# Refining an antibody against a SiaC family domain

The binder covers a largely helical face of the SiaC family regulatory phosphoprotein domain-containing protein from a Flavobacteriales bacterium. The surface has a hydrophobic middle bordered by basic and acidic side chains. Every structure and binding effect described here is a computational prediction, not a measurement.

Target sequence: MEPLFIQGTQNTPEFNFDVENLFIVLTGHSKISKTNDFYQKITKYITEIEKIRPIRLEIEFNLNTICRNSKRGILFLLMRIKEIQMNINTEVKINWLYKPNNELVKAIGEDLEYMVMIPIHLKPIKKNSSPALELEESF

Starting antibody Fv: VH: EVQLVESGGGLVQPGGSLRLSCAASGYSKRGYRINWVRQAPGKGLEWVGWIITDNGATTYAADFKRRFTFSLDTSKSTAYLQMNSLRAEDTAVYYCAKSPALDDDDVLWLDVWGQGTLVTVSS VL: DIQLTQSPSSLSASVGDRVTITCSASQDIGNNSNWYQQKPGKAPKVLIYFARFLASGVPSRFSGSGSGTDFTLTISSLQPEDFATYYCQQSNDSPVTFGQGTKVEIK

Backbone model:
């Protein structure tokens, strides 16, 4: 199976699939247009992962911004992952990272979990708290 | 889980007005959309539009935008469909139906439906 | 607007038969197709969402498939309680649209 790395931009996430550990990471900003195919590419690539019949698949979302088109793209990606879990009984773990002060990203993760009906593990990021929290800690 | 009950249907003359109610009961973790869908006798389903329970934002199918208005009374957990300038072709069973709300205009599947209320527009 | 065309418009089948209903979209809607069952005098209820997934409490004899523009609802072994009209619906774009319906009659 070919590894896949997509370099991030200001508007599209970095995508990395660690083939040895069966671990997918999306990182950065997701502010895509309606016609952008970033999530379609990833979803097609996930079909190739199904062919190797993994016992486990772990996926981590570390996104700072998520636009409407991205929410829809991520929903379709997660539905495809759910389909793989049903088809080949793969153990799927989905991690959703968010900054503590980013209630929008946290809420998107909660909405997606509700809609997909598979567990999404919401994980607050501990690196460099919000500026307000950092000021509190220095005192 | 949310349950929906429509009311306010009845017989009305052409050119008249009628207000339908969609009373919601039960719990939802998130805001959702109340969709209005109608079905003329012997015909299929036709989407009228939706209102978001969190903020009152609305979207209407083009054919209804001028004559139909959605509103909310959050204190009663009730959505309303105000129908004005009614015509014979508006004769239908009117359903309200819940769909999940993302934070924009997406309508997904309609997972909870009310029983419907009949509107008859006839001389 | 996205148009959905169902086929057939109606059918008659015997208990135990395999029934297949198709839905064609006027443009690519990905997996954003949903299926509803409506019995006479009742509200519709969702059977299949996102082209493939069974709604809660729906019997496993129902299944959905397809993507892009062509979608299928299958009843693997028709039961007497499956007498109903079936609708497909797209959730890809506003306005929401439904197919014209398929009436399934039990002989």
């Amino acid at each position: 199976m070919e590894p896949l790395f997509i370099q991030g931009t200001q508007n599209t996430p970095e995508f990395n699939f660690d083939v040895e550990n069966l671990f997918i990471v999306l990182t950065g900003h997701s502010k895509i247009s309606k016609t952008n195919d970033f999530y379609q590419k990833i979803t097609k690539y996930i079909t190739e992962i199904e062919k190797i019949r993994p016992i486990r698949l772990e996926i981590e979302f570390n996104l700072n911004t998520i636009c409407r088109n991205s929410k829809r793209g991520i929903l379709f990606l997660l539905m495809r992952i759910k389909e793989i879990q049903m088809n080949i009984n793969t153990e799927v773990k989905i991690n959703w990272l968010y900054k503590p002060n980013n209630e929008l990203v946290k809420a998107i993760g909660e909405d997606l979990e509700y809609m997909v009906m598979i567990p999404i593990h919401l994980k607050p990021i501990k690196k460099n708290s919000s500026p307000a929290l950092e000021l509190e800690e220095s005192f | 889980e949310v349950q929906l009950v429509e009311s306010g249907g009845g017989l009305v003359q052409p050119g008249g007005s009628l207000r339908l109610s969609c009373a919601a009961s039960g719990y939802s973790k998130r805001g959702y959309r109340i969709n209005w869908v109608r079905q003329a006798p012997g015909k299929g389903l036709e989407w009228v539009g939706w209102i978001i329970t969190d903020n009152g934002a609305t979207t209407y199918a083009a054919d209804f935008k001028r004559r139909f208005t959605f509103s909310l009374d959050t204190s009663k957990s009730t959505a309303y469909l105000q129908m004005n300038s009614l015509r014979a072709e508006d004769t239908a069973v009117y359903y309200c139906a819940k769909s999940p709300a993302l934070d924009d205009d997406d309508v997904l599947w309609l997972d909870v439906w009310g029983q419907g209320t009949l509107v008859t527009v006839s001389s | 607007d996205i148009q959905l065309t169902q086929s057939p418009s109606s059918l008659s089948a015997s208990v135990g038969d395999r029934v297949t209903i198709t839905c064609s979209a006027s443009q690519d809607i990905g997996n954003n197709s949903n299926w509803y069952q409506q019995k006479p005098g009742k509200a519709p209820k969702v059977l299949i969402y996102f082209a493939r997934f069974l709604a809660s409490g729906v019997p496993s004899r129902f299944s959905g498939s397809g993507s892009g523009t062509d979608f299928t609802l299958t009843i693997s072994s028709l039961q007497p309680e499956d007498f109903a009209t079936y609708y497909c619906q797209q959730s890809n774009d506003s306005p929401v649209t439904f197919g014209q319906g398929t009436k399934v009659e039990i002989k």

Residues are numbered sequentially along each chain. Binder residues are labelled heavy or light, and unlabelled residues belong to the target.

At the start, heavy D104 and heavy D106 in CDR-H3 pair with the basic patch formed by R68 and R72. Light Y49, light F50 and light F53 gather around M79, while heavy R30 pairs with D111 and heavy P100 rests against Y114. Each mutant is built on the best design so far, the incumbent, and compared with it.

## The light-chain loops and CDR-H1

The complex between the target and the light G30N mutant is predicted to bind about as tightly as the incumbent, which stays. Neither glycine nor asparagine makes a steady target contact from this CDR-L1 position, so the added amide appears to have little to work with.

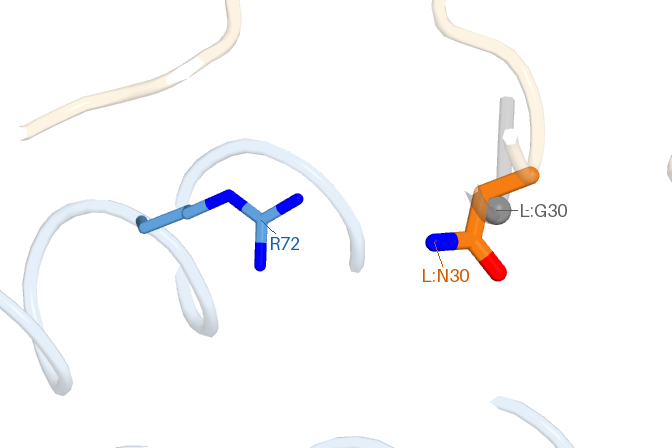
Light G30N near target R72, with the old side chain gray, the new one orange and target residues blue. Each close-up shows one of several predicted models, with close polar atoms joined by dashes; the text counts only contacts that most of the models share.

If heavy R30L/light F53Y is tested, it should come out level with the incumbent, and it is not adopted. Heavy L30 gives up the arginine's salt bridge to D111 and lies against A107, I108 and D111. Light Y53 keeps M79 and K82 but loses E83 and M86. Elsewhere, heavy D54 pairs with R68 and heavy K98 loses its hydrogen bond to Y114. Gains and losses may simply cancel.

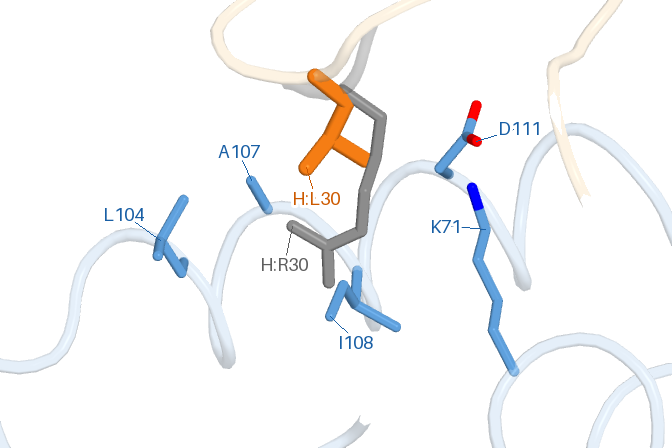
Heavy R30L with target K71, A107, I108 and D111, the old binder laid onto the new pose.

Predicted affinity falls after light F50V/light S91G, and the incumbent stays. Light F50 in CDR-L2 covers F76 and M79, whereas light S91 in CDR-L3 has no steady contact. The mutant has no reliable pose to inspect. Valine may be too small to replace the ring on that hydrophobic patch, though the glycine could also loosen its loop.

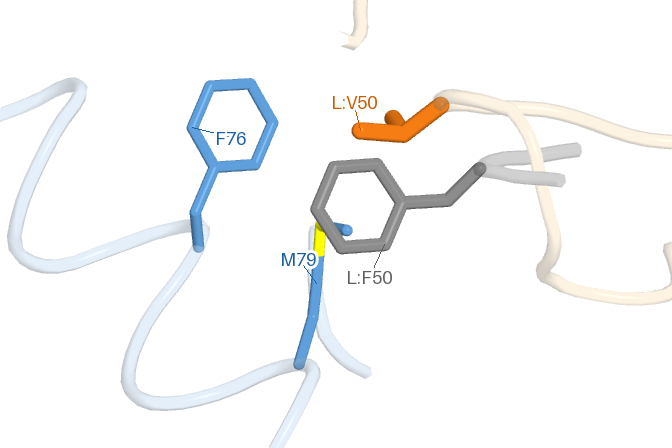
Light F50V with target F76 and M79.

## CDR-H3 and CDR-L2

The computed effect of heavy V107I on binding is favorable, making this mutant the incumbent. The valine has no steady target contact, but isoleucine, longer by one carbon, reaches M115. The pose shifts: heavy R30 meets Y114 and heavy D104 pairs with R72, while heavy L102 leaves K71. The benefit probably combines new hydrophobic contact with this reseating.

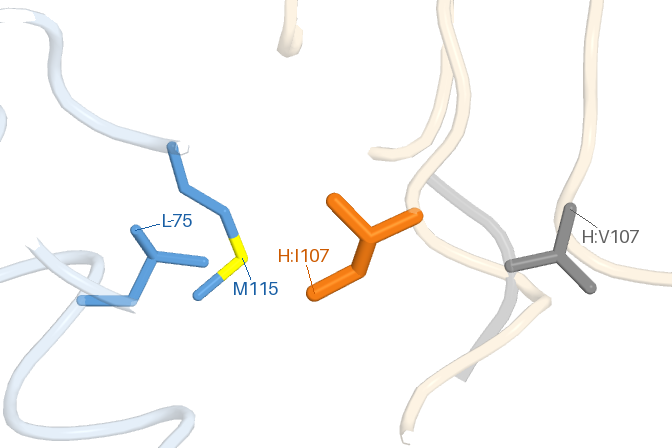
Heavy V107I with target L75 and M115.

For binding to the target, heavy D104P/light F53Y is predicted to be very harmful, and it is discarded. In the incumbent, heavy D104 forms salt bridges with R68 and R72, and light F53 touches M79 and E83. The mutant cannot be placed with confidence. Proline removes a charge and constrains the backbone, which makes it the likelier culprit, as light F53Y was tolerated in another pairing. Neither replacement is isolated, however.

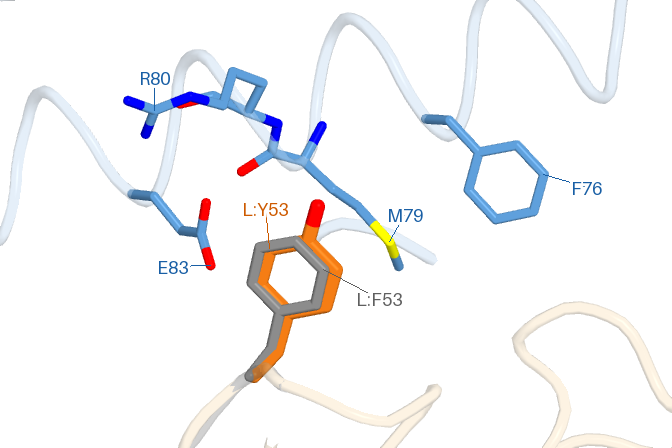
Light F53Y with target F76, M79, R80 and E83, the variant laid onto the earlier design's pose.

With light A55M in place, the binder is expected to outperform the incumbent, and so succeeds it. Alanine at this CDR-L2 position makes no steady contact. The longer, flexible methionine reaches M117 in a target loop, and light F53 gains contact with F76. As with heavy V107I, extending a nonpolar side chain toward a target methionine seems to pay.

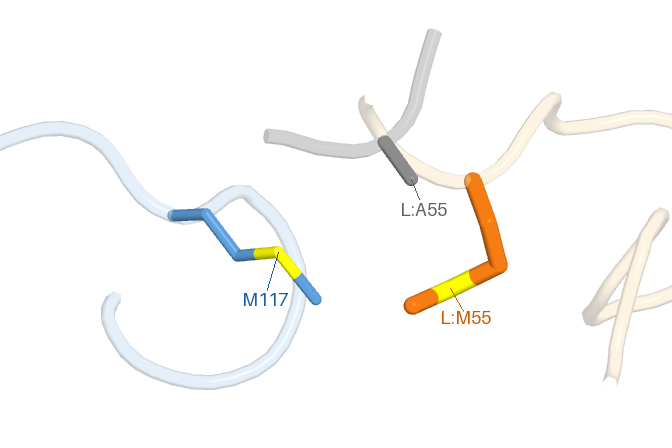
Light A55M with target M117.

The heavy P100I complex is predicted to bind less tightly than the incumbent, so proline stays. Isoleucine keeps the contact with Y114 and adds D111, but the pose moves. Light Y49 gains hydrogen bonds to K82 and the V116 backbone, while the hydrogen bonds from heavy R30 to the E110 backbone and from the heavy D103 backbone to D111 disappear. Proline may matter for shaping CDR-H3, a role that extra contact does not replace.

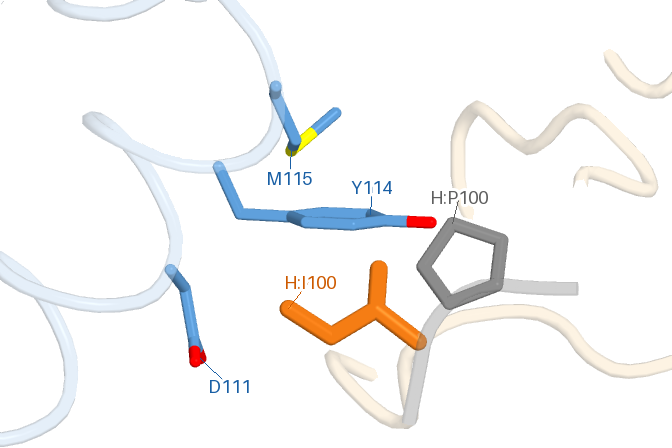
Heavy P100I with target D111, Y114 and M115.

Heavy D106G/light R52S should come out far behind the incumbent if tested, and is dropped. Heavy D106 forms salt bridges with R68 and R72, whereas glycine only grazes R72. Light R52 lies against F76, and serine makes no steady contact. Light Y49 also loses a hydrogen bond to the M115 backbone. Shortening both side chains plausibly removes too much support from this pose, but their shares cannot be separated.

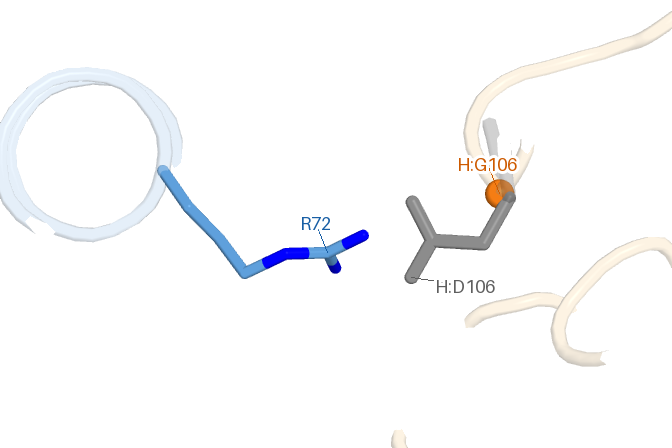
Heavy D106G with target R72, the old binder laid onto the new pose.

Modelled affinity is reduced after heavy L102I/light F53Y, leaving the incumbent in place. Heavy I102 retains D111 and M115 but loses Y114. Light Y53 keeps M79 while losing L75 and F76. The pose shifts, and the heavy D103 backbone no longer bonds to D111. Either isoleucine's branch near the backbone or tyrosine's hydroxyl could disturb the fit.

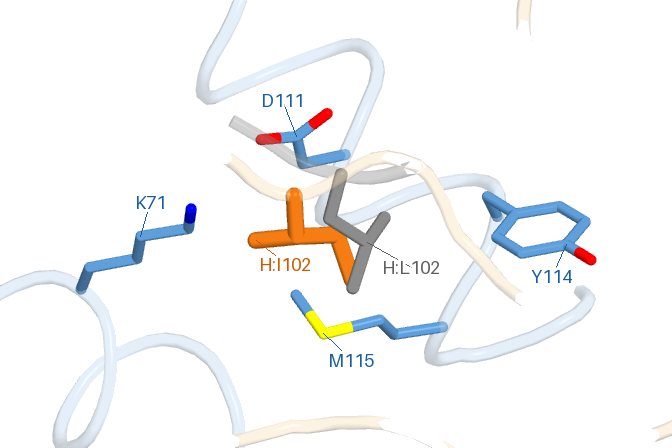
Heavy L102I with target K71, D111, Y114 and M115.

## CDR-H3 and the first loop of each chain

The predicted effect of heavy D103R/light N32V is strongly favorable, and this mutant becomes the incumbent. Heavy D103 meets the acidic D111 through a backbone hydrogen bond. Arginine forms a salt bridge with it instead, and its backbone bonds to K71. Light N32 only brushes R72, whereas valine sits against F76.

The pose shifts too, bringing heavy L102 against K71 and L112 and breaking the salt bridge between heavy D106 and R72. Charge pairing and hydrophobic cover are both plausible contributors, and neither replacement can claim the gain alone.

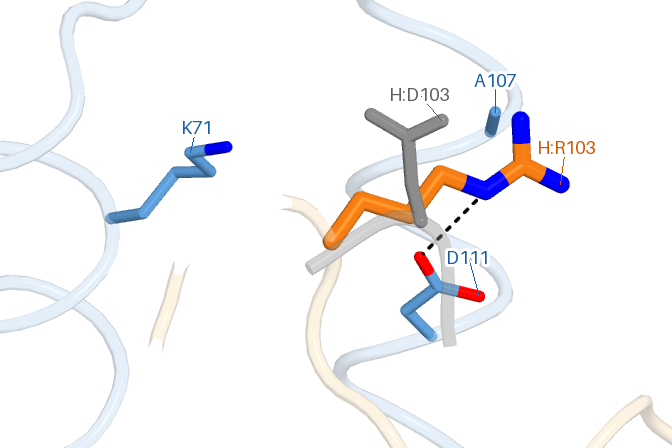
Heavy D103R with target K71, A107 and D111.

Heavy G31P/heavy L108G is predicted to be beneficial for binding, and both replacements are carried forward. Heavy G31 in CDR-H1 only skims Y114, and proline has no steady contact. Heavy position 108 in CDR-H3 has none before or after. The contacts do not explain this gain, although altered loop conformations might.

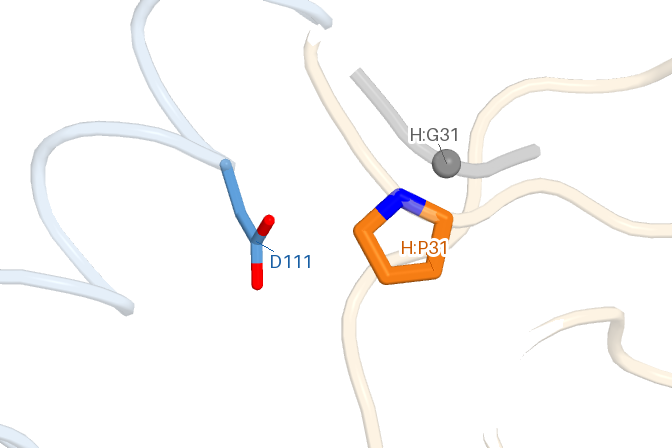
Heavy G31P near target D111.

With light S33L in place, the binder is expected to match the incumbent, which is retained. Neither side chain steadily touches the target, and heavy L102 loses contact with L112. Added hydrophobic bulk appears to offer little where it does not reach the target.

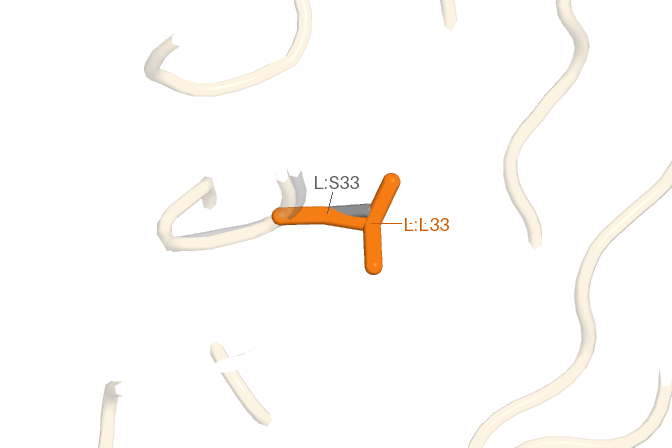
Light S33L, with no target residue close enough to be drawn.

The complex with heavy R30N/light F53W is computed to be weaker than the incumbent's, and the pair is set aside. Heavy N30 still touches Y114 and bonds to the E110 backbone, but lacks arginine's salt bridges to E110 and D111. Light W53 covers the same residues as phenylalanine: M79, K82, E83 and M86. Heavy L102 also leaves L112, and heavy W109 leaves M79. Lost charge may contribute, but heavy R30L lacked it too in a neutral pair, so the bulkier ring could also be responsible.

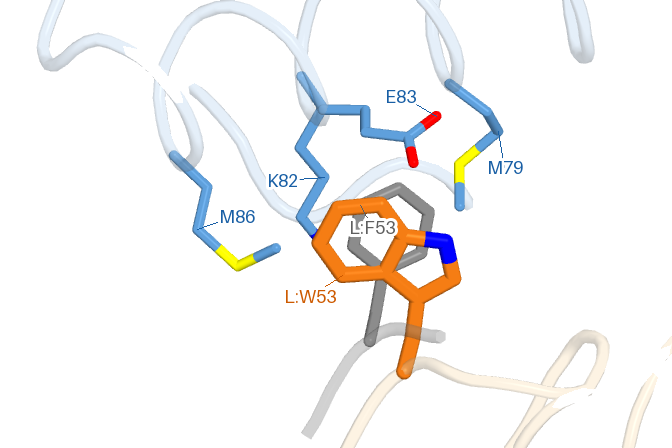
Light F53W with target M79, K82, E83 and M86.

If heavy R103D/heavy D106G/light N31I is tested, it should come out ahead of the incumbent, and it takes over. Heavy position 103 returns to aspartate, exchanging a backbone hydrogen bond to K71 for a salt bridge with R72, which heavy D105 lets go. Light I31 reaches F76, where asparagine had no steady contact. Heavy G106 makes no steady contact, but the aspartate it replaces now only grazes R72.

That may explain why heavy D106G is tolerated here, having earlier belonged to a poor mutant in which it removed salt bridges. The reversion also shows that a favorable design need not have arginine at heavy 103. The individual contributions remain unresolved.

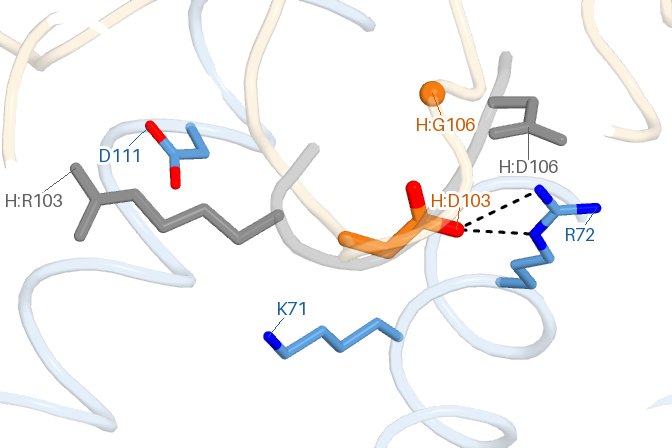
Heavy R103D and heavy D106G with target K71, R72 and D111.

## The whole interface

This last mutant is the best overall, with a confidently modelled interface and predicted binding far better than at the start. It carries heavy G31P/D106G/V107I/L108G and light N31I/N32V/A55M.

Final sequences: VH: EVQLVESGGGLVQPGGSLRLSCAASGYSKRPYRINWVRQAPGKGLEWVGWIITDNGATTYAADFKRRFTFSLDTSKSTAYLQMNSLRAEDTAVYYCAKSPALDDDGIGWLDVWGQGTLVTVSS VL: DIQLTQSPSSLSASVGDRVTITCSASQDIGIVSNWYQQKPGKAPKVLIYFARFLMSGVPSRFSGSGSGTDFTLTISSLQPEDFATYYCQQSNDSPVTFGQGTKVEIK

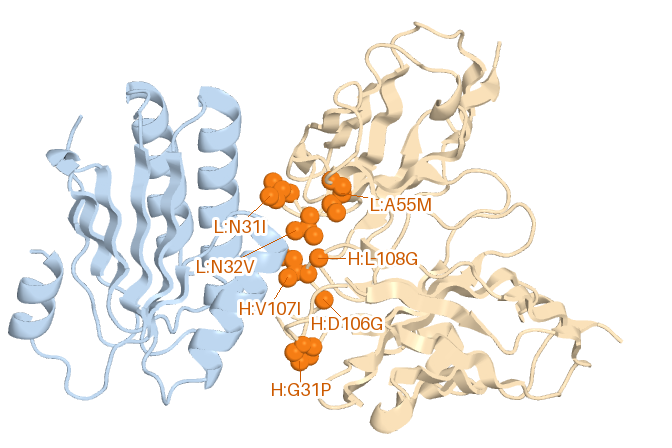
The final complex, with the target pale blue, the binder pale orange and side chains that differ from the start as orange spheres.

The predictions favor broad nonpolar cover of L75, F76, M79, M115 and M117. Heavy I107, which now lies against R72, L75 and F76, and light M55, against M117, have the clearest support because each was tried alone. Light I31 and light V32 converge on F76, and heavy L102 reaches L75, L112 and M115. Aromatic rings at light 49, 50 and 53 and heavy 109 complete the cover, with light Y49 also hydrogen bonding to K82 and the target backbone.

Around the rim, the models favor complementary charges: heavy D103 opposite R72, heavy D105 opposite R68, heavy R30 opposite D111 and light R52 opposite E83. Y114 is served by heavy P100 and by hydrogen bonds from heavy K98 and heavy D111.

The predictions argue against isoleucine at heavy 100. With less certainty, since these changes came in pairs, they also discourage shrinking light F50, enlarging light F53, substituting isoleucine for heavy L102 and putting proline at heavy 104. They favor keeping an acidic CDR-H3 residue paired with the target's arginines, and which residue does that job changes with the pose.